# Reading a nanobody interface through its substitutions

The starting design was a 123-residue nanobody that lay across the β-strands of a DUF3237 domain-containing protein from Actinomycetes, touching it with all three complementarity-determining regions (CDRs).

Target sequence: MGIELLPLGTLTIVIDQHTVVGVTPAGKRIVGEALSCHWVGDRVNARQHGNMSHDWLMVHGDGSVSVDARLLLMTDDGAAITMTYRGKAAKPPAEGGVVFSTPVFETGDERYLWLNGIQAVAKGIREDKILTYEIYQLG

Starting nanobody sequence: QVQLVESGGGVVQPGRSLRLSCAASGFTGILIWMGWYRQAPGKQRELVASISSDTGRTNYADSVKGRFTISRDNSKNTMYLQMNSLKPEDTAVYYCARLSVTRGALGKPTFYWGQGTQVTVSS

The predicted pose of the binder on its target:
Amino acid sequence: MGIELLPLGTLTIVIDQHTVVGVTPAGKRIVGEALSCHWVGDRVNARQHGNMSHDWLMVHGDGSVSVDARLLLMTDDGAAITMTYRGKAAKPPAEGGVVFSTPVFETGDERYLWLNGIQAVAKGIREDKILTYEIYQLG
Amino acid sequence: QVQLVESGGGVVQPGRSLRLSCAASGFTGILIWMGWYRQAPGKQRELVASISSDTGRTNYADSVKGRFTISRDNSKNTMYLQMNSLKPEDTAVYYCARLSVTRGALGKPTFYWGQGTQVTVSS
Repeated sequence: MGIELLPLGTLTIVIDQHTVVGVTPAGKRIVGEALSCHWVGDRVNARQHGNMSHDWLMVHGDGSVSVDARLLLMTDDGAAITMTYRGKAAKPPAEGGVVFSTPVFETGDERYLWLNGIQAVAKGIREDKILTYEIYQLG
Repeated sequence: QVQLVESGGGVVQPGRSLRLSCAASGFTGILIWMGWYRQAPGKQRELVASISSDTGRTNYADSVKGRFTISRDNSKNTMYLQMNSLKPEDTAVYYCARLSVTRGALGKPTFYWGQGTQVTVSS
């Protein structure tokens, strides 16, 4: 019994700005806002709805990074989908760190209910202010 | 074939205005983002202004805030940069840029550049 990676789409995030909360007992907290998010794929094409996409990033003492993001997306045909993911990078993405994350999805739209029952994984890189994730459904 | 064609550059005196245009053609992918970059002699290329395709939100470098305005005309597939109160330090080659993602199971984001247009601000 193995695991298969089935392409789900590409998520492109244009980073807007961030707030450095600073060093806390848990690590250095940075909260980032997205200027835009676009999910492009065969089965889903969606974009950020409003200003409702944020990443609650933590830089740990060893230089590794945890991401904790929540996105609100609207499909081209009008369905609302949430995408929430946590992830890890061995070093900050702004410094070339590759991010691996585990997106989960929620929606009430009949056309996309299948999203509620899948588990995805993603691999992301950042160049300048553009963060690109390749997303795969686990099968 | 995809093209980004800039126009509107030139030589102007300090305090004057210029309007740059960037006409896009041949794109079949999903437009994500558009922006203007500039590169002065001996310097790194820097982002000047950008506009998001989905929300229309704009962003500006601190050095141009309040003087430059980015806009677009979707019906003409054209982006503009209105540059007011120009200063000698604005002298650079200005490039329009576009981020688009190909359609498909795993779309590929690609950054496209125009050839650039020279802006020179001098007395």

All structures and outcomes here are model predictions, untested by experiment. Numbering is sequential along each chain and follows no antibody scheme.

CDR1 rested on target Val14, His38 and Val40. CDR2 made a more polar patch involving target Asp16, Leu35, Ser36, His38, Arg47 and Asn51. CDR3 stretched from target Ile130 to Pro7 and Tyr136, and its backbone hydrogen-bonded to target Thr10 and Asp42. Each step altered the template, meaning the best design so far, and was judged against it.

## 1. G104S+L106G

In CDR3, Gly104 shared a backbone hydrogen bond with target Asp42, while Leu106 lay against target Pro7, Gly9, Glu134 and Tyr136. Once both substitutions were introduced, the nanobody became a far weaker predicted binder, with no reliable placement on the target. Removing the leucine probably cost a hydrophobic anchor, although serine may also have disturbed a turn suited to glycine.

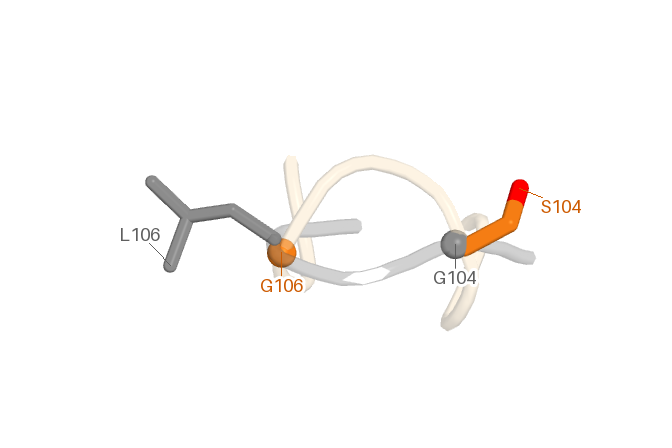
G104S+L106G is shown with the old binder overlaid on the new pose, old side chains in gray and new in orange, and no target residue (otherwise blue) near enough to draw. Only one of the repeated predictions is pictured each time, with dashes for its possible hydrogen bonds; the description keeps to bonds found in a majority of the models.

## 2. I32Q

Ile32 in CDR1 leaned on target His38. The computed effect of I32Q was reduced engagement. Glutamine kept that contact, added a hydrogen bond to the histidine and reached target Thr12. Extra contacts need not help: stripping water from a polar amide may have cost more than the new bond repaid.

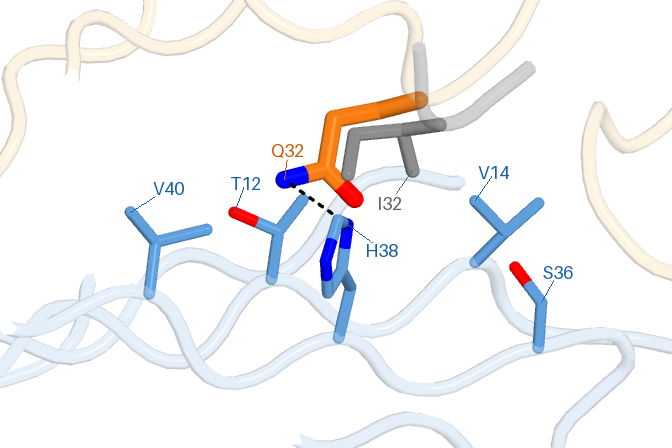
I32Q is shown with target Thr12, Val14, Ser36, His38 and Val40.

## 3. L99G

Leu99 in CDR3 met target Ile130. Predicted engagement by the L99G variant waned. Glycine made no lasting contact, and binder Ala105 lost its backbone hydrogen bond to target Asp42. Binder Lys108 gained contact with target Ile125 and a salt bridge to target Glu127, apparently too little to offset lost hydrophobic packing and a potentially looser loop.

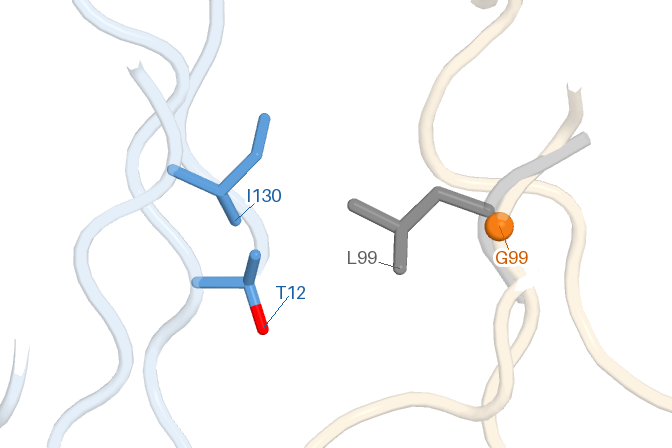
L99G is shown with target Thr12 and Ile130.

## 4. I32S+D54Q

Binder Ile32 and CDR2's Asp54 both touched target His38, and the aspartate also met target Ser36 and Arg47. With these substitutions, modelled binding became much weaker, and no dependable pose emerged. Shrinking one neighbor of the histidine while lengthening and neutralizing another may have spoiled the fit, but their effects could not be separated.

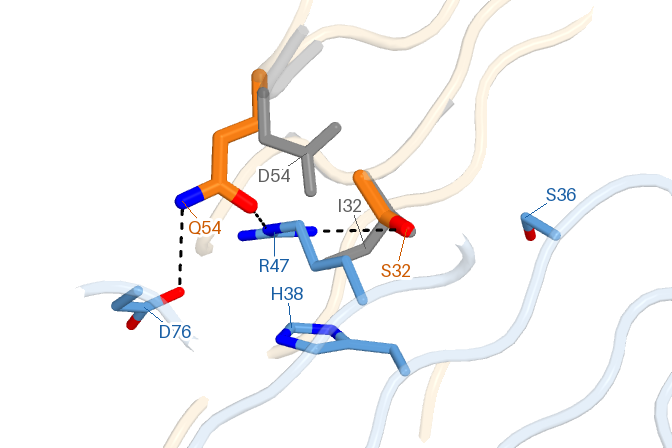
I32S+D54Q is shown near target Ser36, His38, Arg47 and Asp76, with the old binder overlaid on the new pose.

## 5. I30M+D54N+T102E

Ile30 in CDR1 rested on target Val40, which CDR3's Thr102 only grazed, and binder Asp54 sat beside target Ser36, His38 and Arg47. The predicted effect was sharply reduced engagement, leaving the nanobody's position uncertain. A more flexible side chain at 30, a lost charge at 54 or an added charge at 102 could each have contributed.

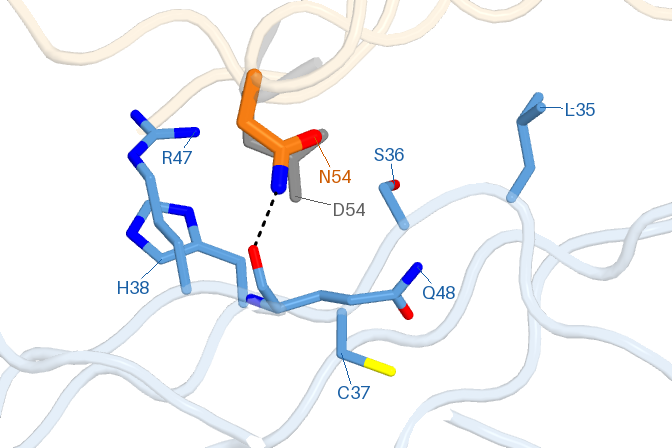
D54N is shown with target residues including Ser36, His38 and Arg47.

## 6. R57Y+V101L+P109S

Arg57 in CDR2 formed a salt bridge with target Asp16, lay along target Leu35 and hydrogen-bonded to target Asn51. In CDR3, Val101 touched target Val40, and Pro109 covered target Thr10 and Thr132. Computed engagement by this variant fell steeply. No trustworthy arrangement remained, perhaps because several separate supports had been disturbed at once.

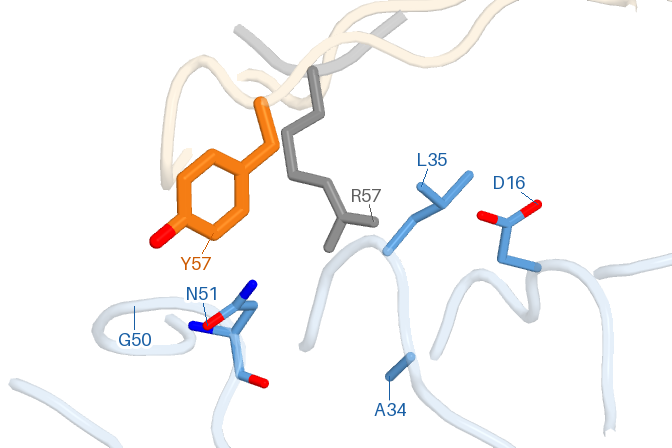
R57Y is shown with target Asp16, Ala34, Leu35, Gly50 and Asn51.

## 7. R57H

This step changed only binder Arg57, the partner of target Asp16, Leu35 and Asn51. Once R57H was introduced, the nanobody became a weaker binder in the model. Histidine retained just the leucine contact. Shorter and mostly uncharged, it probably could not supply the reach and positive charge that suited the aspartate.

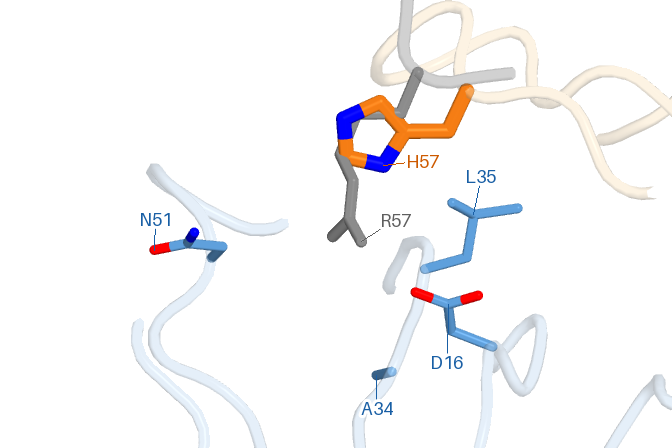
R57H is shown with target Asp16, Ala34, Leu35 and Asn51.

## 8. T55F+G107Q

Thr55 in CDR2 brushed target Leu35 and Gly50, while the backbone of CDR3's Gly107 bonded to target Thr10. The pair's predicted effect was to lower engagement. Phenylalanine found no stable partner, and glutamine preserved the backbone bond, so the contacts did not explain the decline.

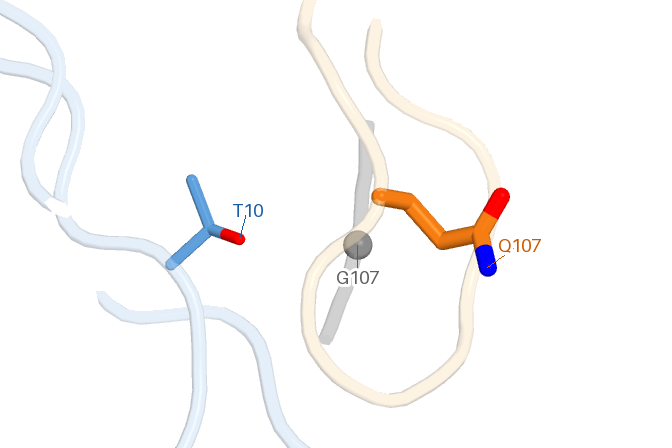
G107Q is shown with target Thr10.

## 9. I32T+D54G+A105R

Binder Ile32 contacted target His38, and binder Asp54 contacted target Ser36, His38 and Arg47. In CDR3, Ala105 nestled against target Asp42 and bonded to it through the backbone. Modelled engagement dropped drastically, and the complex could not be placed with confidence. Arginine might seem a natural partner for aspartate, but its bulk, or either accompanying substitution, may have outweighed any attraction.

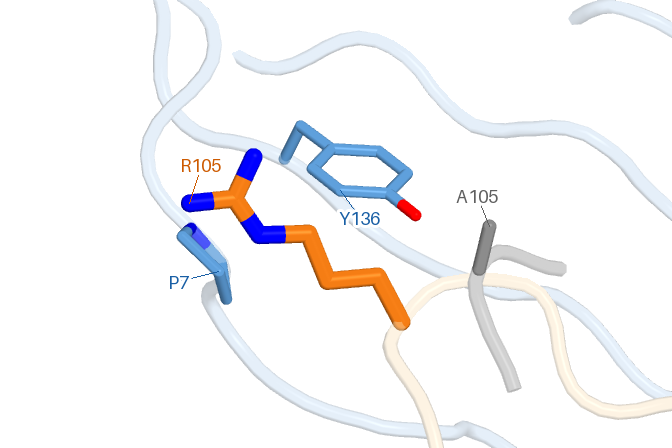
A105R is shown near target Pro7 and Tyr136, with the old binder overlaid on the new pose.

## 10. S52N+D54G

Within CDR2, Ser52 touched target Leu35, and Asp54 adjoined target Ser36, His38 and Arg47. With both replaced, the nanobody was predicted to bind far more weakly and had no well-defined pose. A larger side chain at 52 combined with a flexible glycine may have reshaped the loop, though neither could be blamed individually.

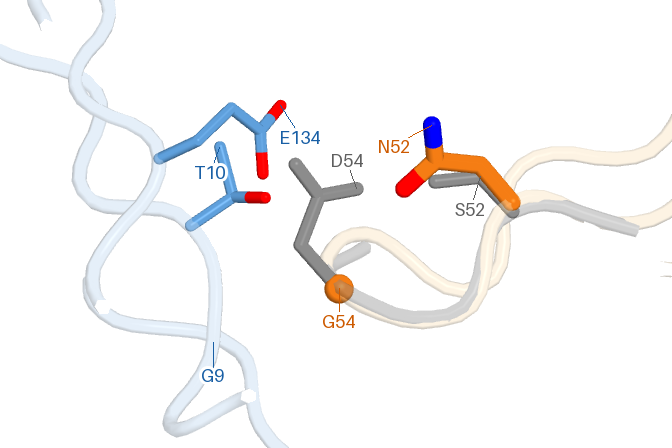
S52N+D54G is shown near target Gly9, Thr10 and Glu134, with the old binder overlaid on the new pose.

## 11. A105Y

Binder Ala105, which touched and hydrogen-bonded to target Asp42, was now replaced alone. The computed effect was a large loss of engagement, with no credible bound position. Where a backbone approaches the target this closely, there is probably little room for an aromatic ring. The starting design was still the template.

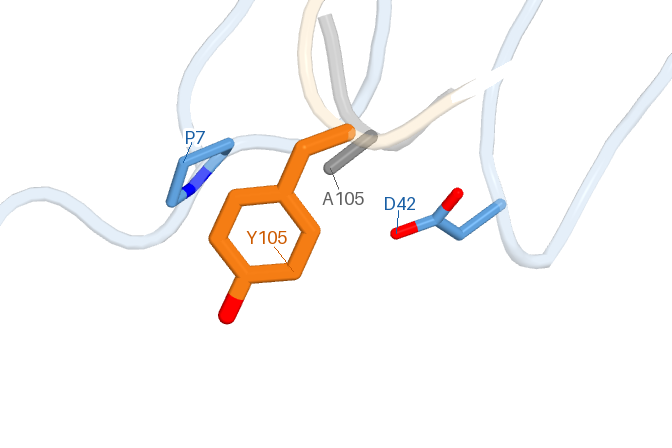
A105Y is shown with target Pro7 and Asp42.

## 12. S52D+P109V

Binder Ser52 lay against target Leu35, and binder Pro109 against target Thr10 and Thr132. Predicted engagement by this variant intensified, and it became the template.

Binder Asp52 kept the leucine contact and added a hydrogen bond to target Ser36, while binder Val109 rested on target Thr132. A carboxylate readily accepts hydrogen bonds, and valine can pack against threonine's methyl group, so either substitution could have supplied the gain.

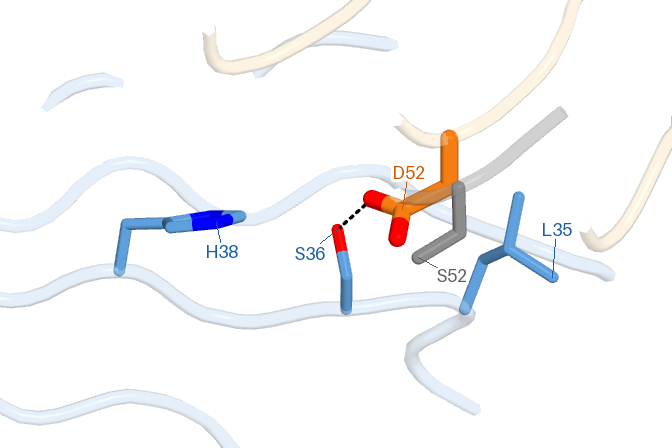
S52D is shown with target Leu35, Ser36 and His38.

## 13. T55S

In the new template, binder Thr55 only skimmed target Leu35. Once T55S was introduced, predicted binding became neither appreciably tighter nor weaker, and the template was retained. Serine made the same glancing contact, suggesting that threonine's methyl group contributed little.

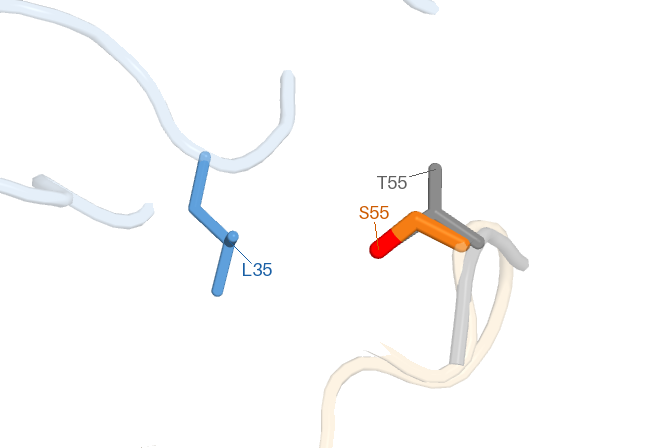
T55S is shown with target Leu35.

## 14. W33V+D54G+T55S

Trp33 in CDR1 spanned target Val14 and Ile130. Binder Asp54 touched target His38 and now formed a salt bridge with target Arg47, while binder Thr55 grazed target Leu35. The modelled effect was improved engagement, and all three substitutions were carried forward.

Binder Val33 and Ser55 had no persistent contacts, and Gly54 scarcely reached the aspartate's former partners. Binder Asp52 left target Leu35 and gained a hydrogen bond to target His38. Hydrogen bonds from binder Tyr37 to target Asp128 and binder Gly104 to target Asp42 disappeared.

These changes, mostly losses, did not explain the gain, though smaller side chains may have let the loops settle differently. D54G had also appeared in steps 9 and 10, so its value may depend on the accompanying residues.

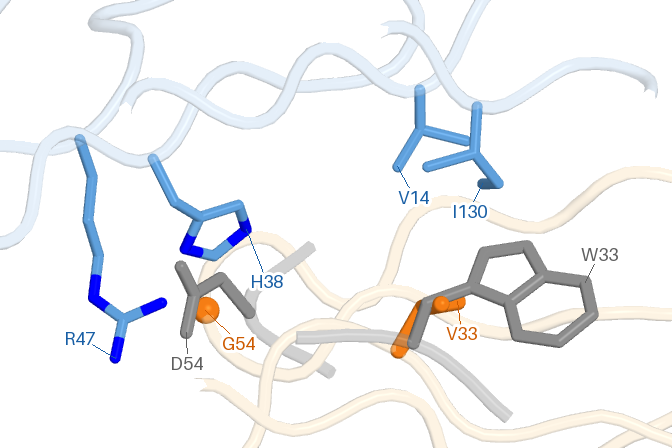
W33V+D54G is shown with target Val14, His38, Arg47 and Ile130.

## 15. F111L

Phe111 in CDR3 pressed against target Ile130. Computed engagement by the F111L variant strengthened, making it the template.

Leucine only brushed the isoleucine, but contacts shifted elsewhere. The backbone of binder Leu31 bonded to target Arg47, binder Val33 reached target Val14, and binder Asn59 bonded to the backbone of target Asp16. Meanwhile, binder Asp52 lost its bond to target His38, and binder Val101 lost contact with target Thr10. Removing the ring plausibly allowed the nanobody to seat itself more favorably.

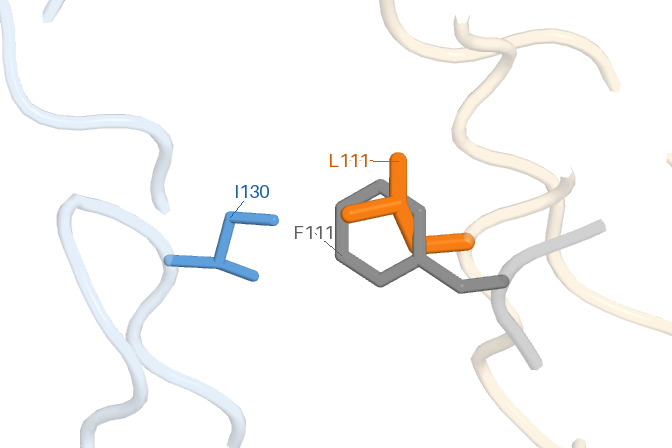
F111L is shown with target Ile130.

## 16. N59Y+L99N+A105F

Asn59 in CDR2 hydrogen-bonded to both the side chain and backbone of target Asp16. Binder Leu99 touched target Ile130, and the backbone of binder Ala105 bonded to target Gly9 and Asp42. With these substitutions, the nanobody became a much weaker predicted binder, and the template stood.

Binder Tyr59 met target Lys129, and binder Phe105 lay on target Asp42, both without the former hydrogen bonds. Binder Asn99 set a polar amide against target Ile130. Binder Tyr37 and Asp52 regained their bonds to target Asp128 and His38, respectively, while binder Leu31 lost its bond to target Arg47. Crowding at 105 would agree with step 11, but all three substitutions may have contributed.

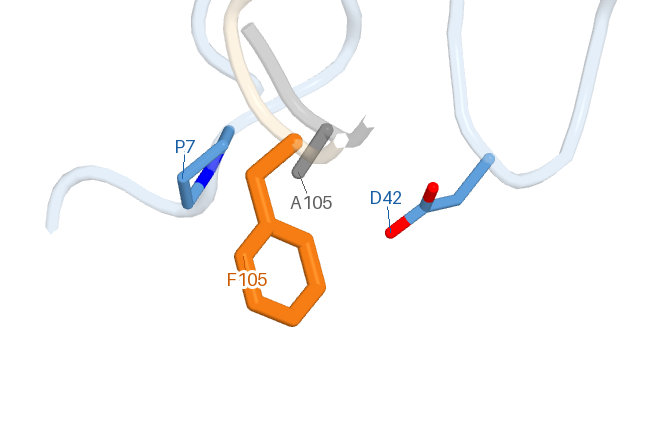
A105F is shown with target Pro7 and Asp42.

## What the predictions favor

The best design came from step 15. It carried W33V+S52D+D54G+T55S+P109V+F111L and was predicted to bind far better than the starting nanobody.

Final nanobody sequence: QVQLVESGGGVVQPGRSLRLSCAASGFTGILIVMGWYRQAPGKQRELVASIDSGSGRTNYADSVKGRFTISRDNSKNTMYLQMNSLKPEDTAVYYCARLSVTRGALGKVTLYWGQGTQVTVSS

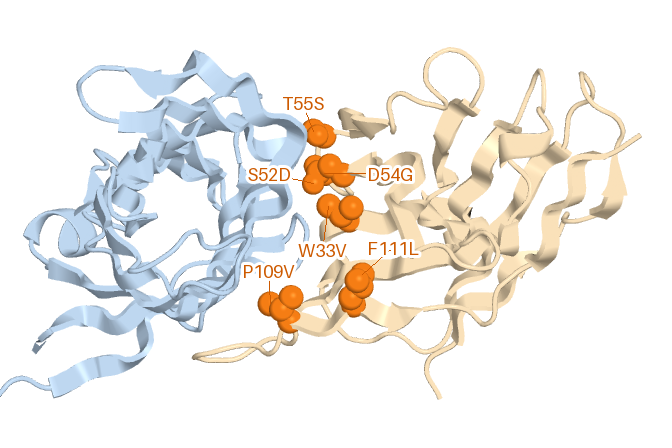
The final complex is shown with the target in pale blue, the binder in pale orange and side chains differing from the start as orange spheres.

The predictions favor aliphatic side chains across this target's strands. Binder Ile30 and Val101 covered target Val40, binder Ile32 met target Thr12 and His38, binder Leu99 met target Ile130, and binder Leu106 occupied the patch around target Pro7 and Tyr136. Binder Val33 and Val109 extended this packing to target Val14 and Thr132. Among these positions, only 32 and 99 were tested alone.

They also favor a long, positive side chain at binder 57 and a hydrogen-bonding amide at 59, both facing target Asp16, with binder Asp52 and Ser53 bonding to target Ser36 and Arg47. Small residues at binder 105 and 107 appear to suit the stretch where the CDR3 backbone bonds to target Gly9, Thr10 and Asp42. Leucine is preferred to phenylalanine at binder 111, whereas the gains involving 33, 52, 54, 55 and 109 are supported only as combinations.

In the binder, the predictions disfavor bulk at 105, polar replacements at 32, loss of Arg57, and removal of the leucine at 99 and probably the one at 106.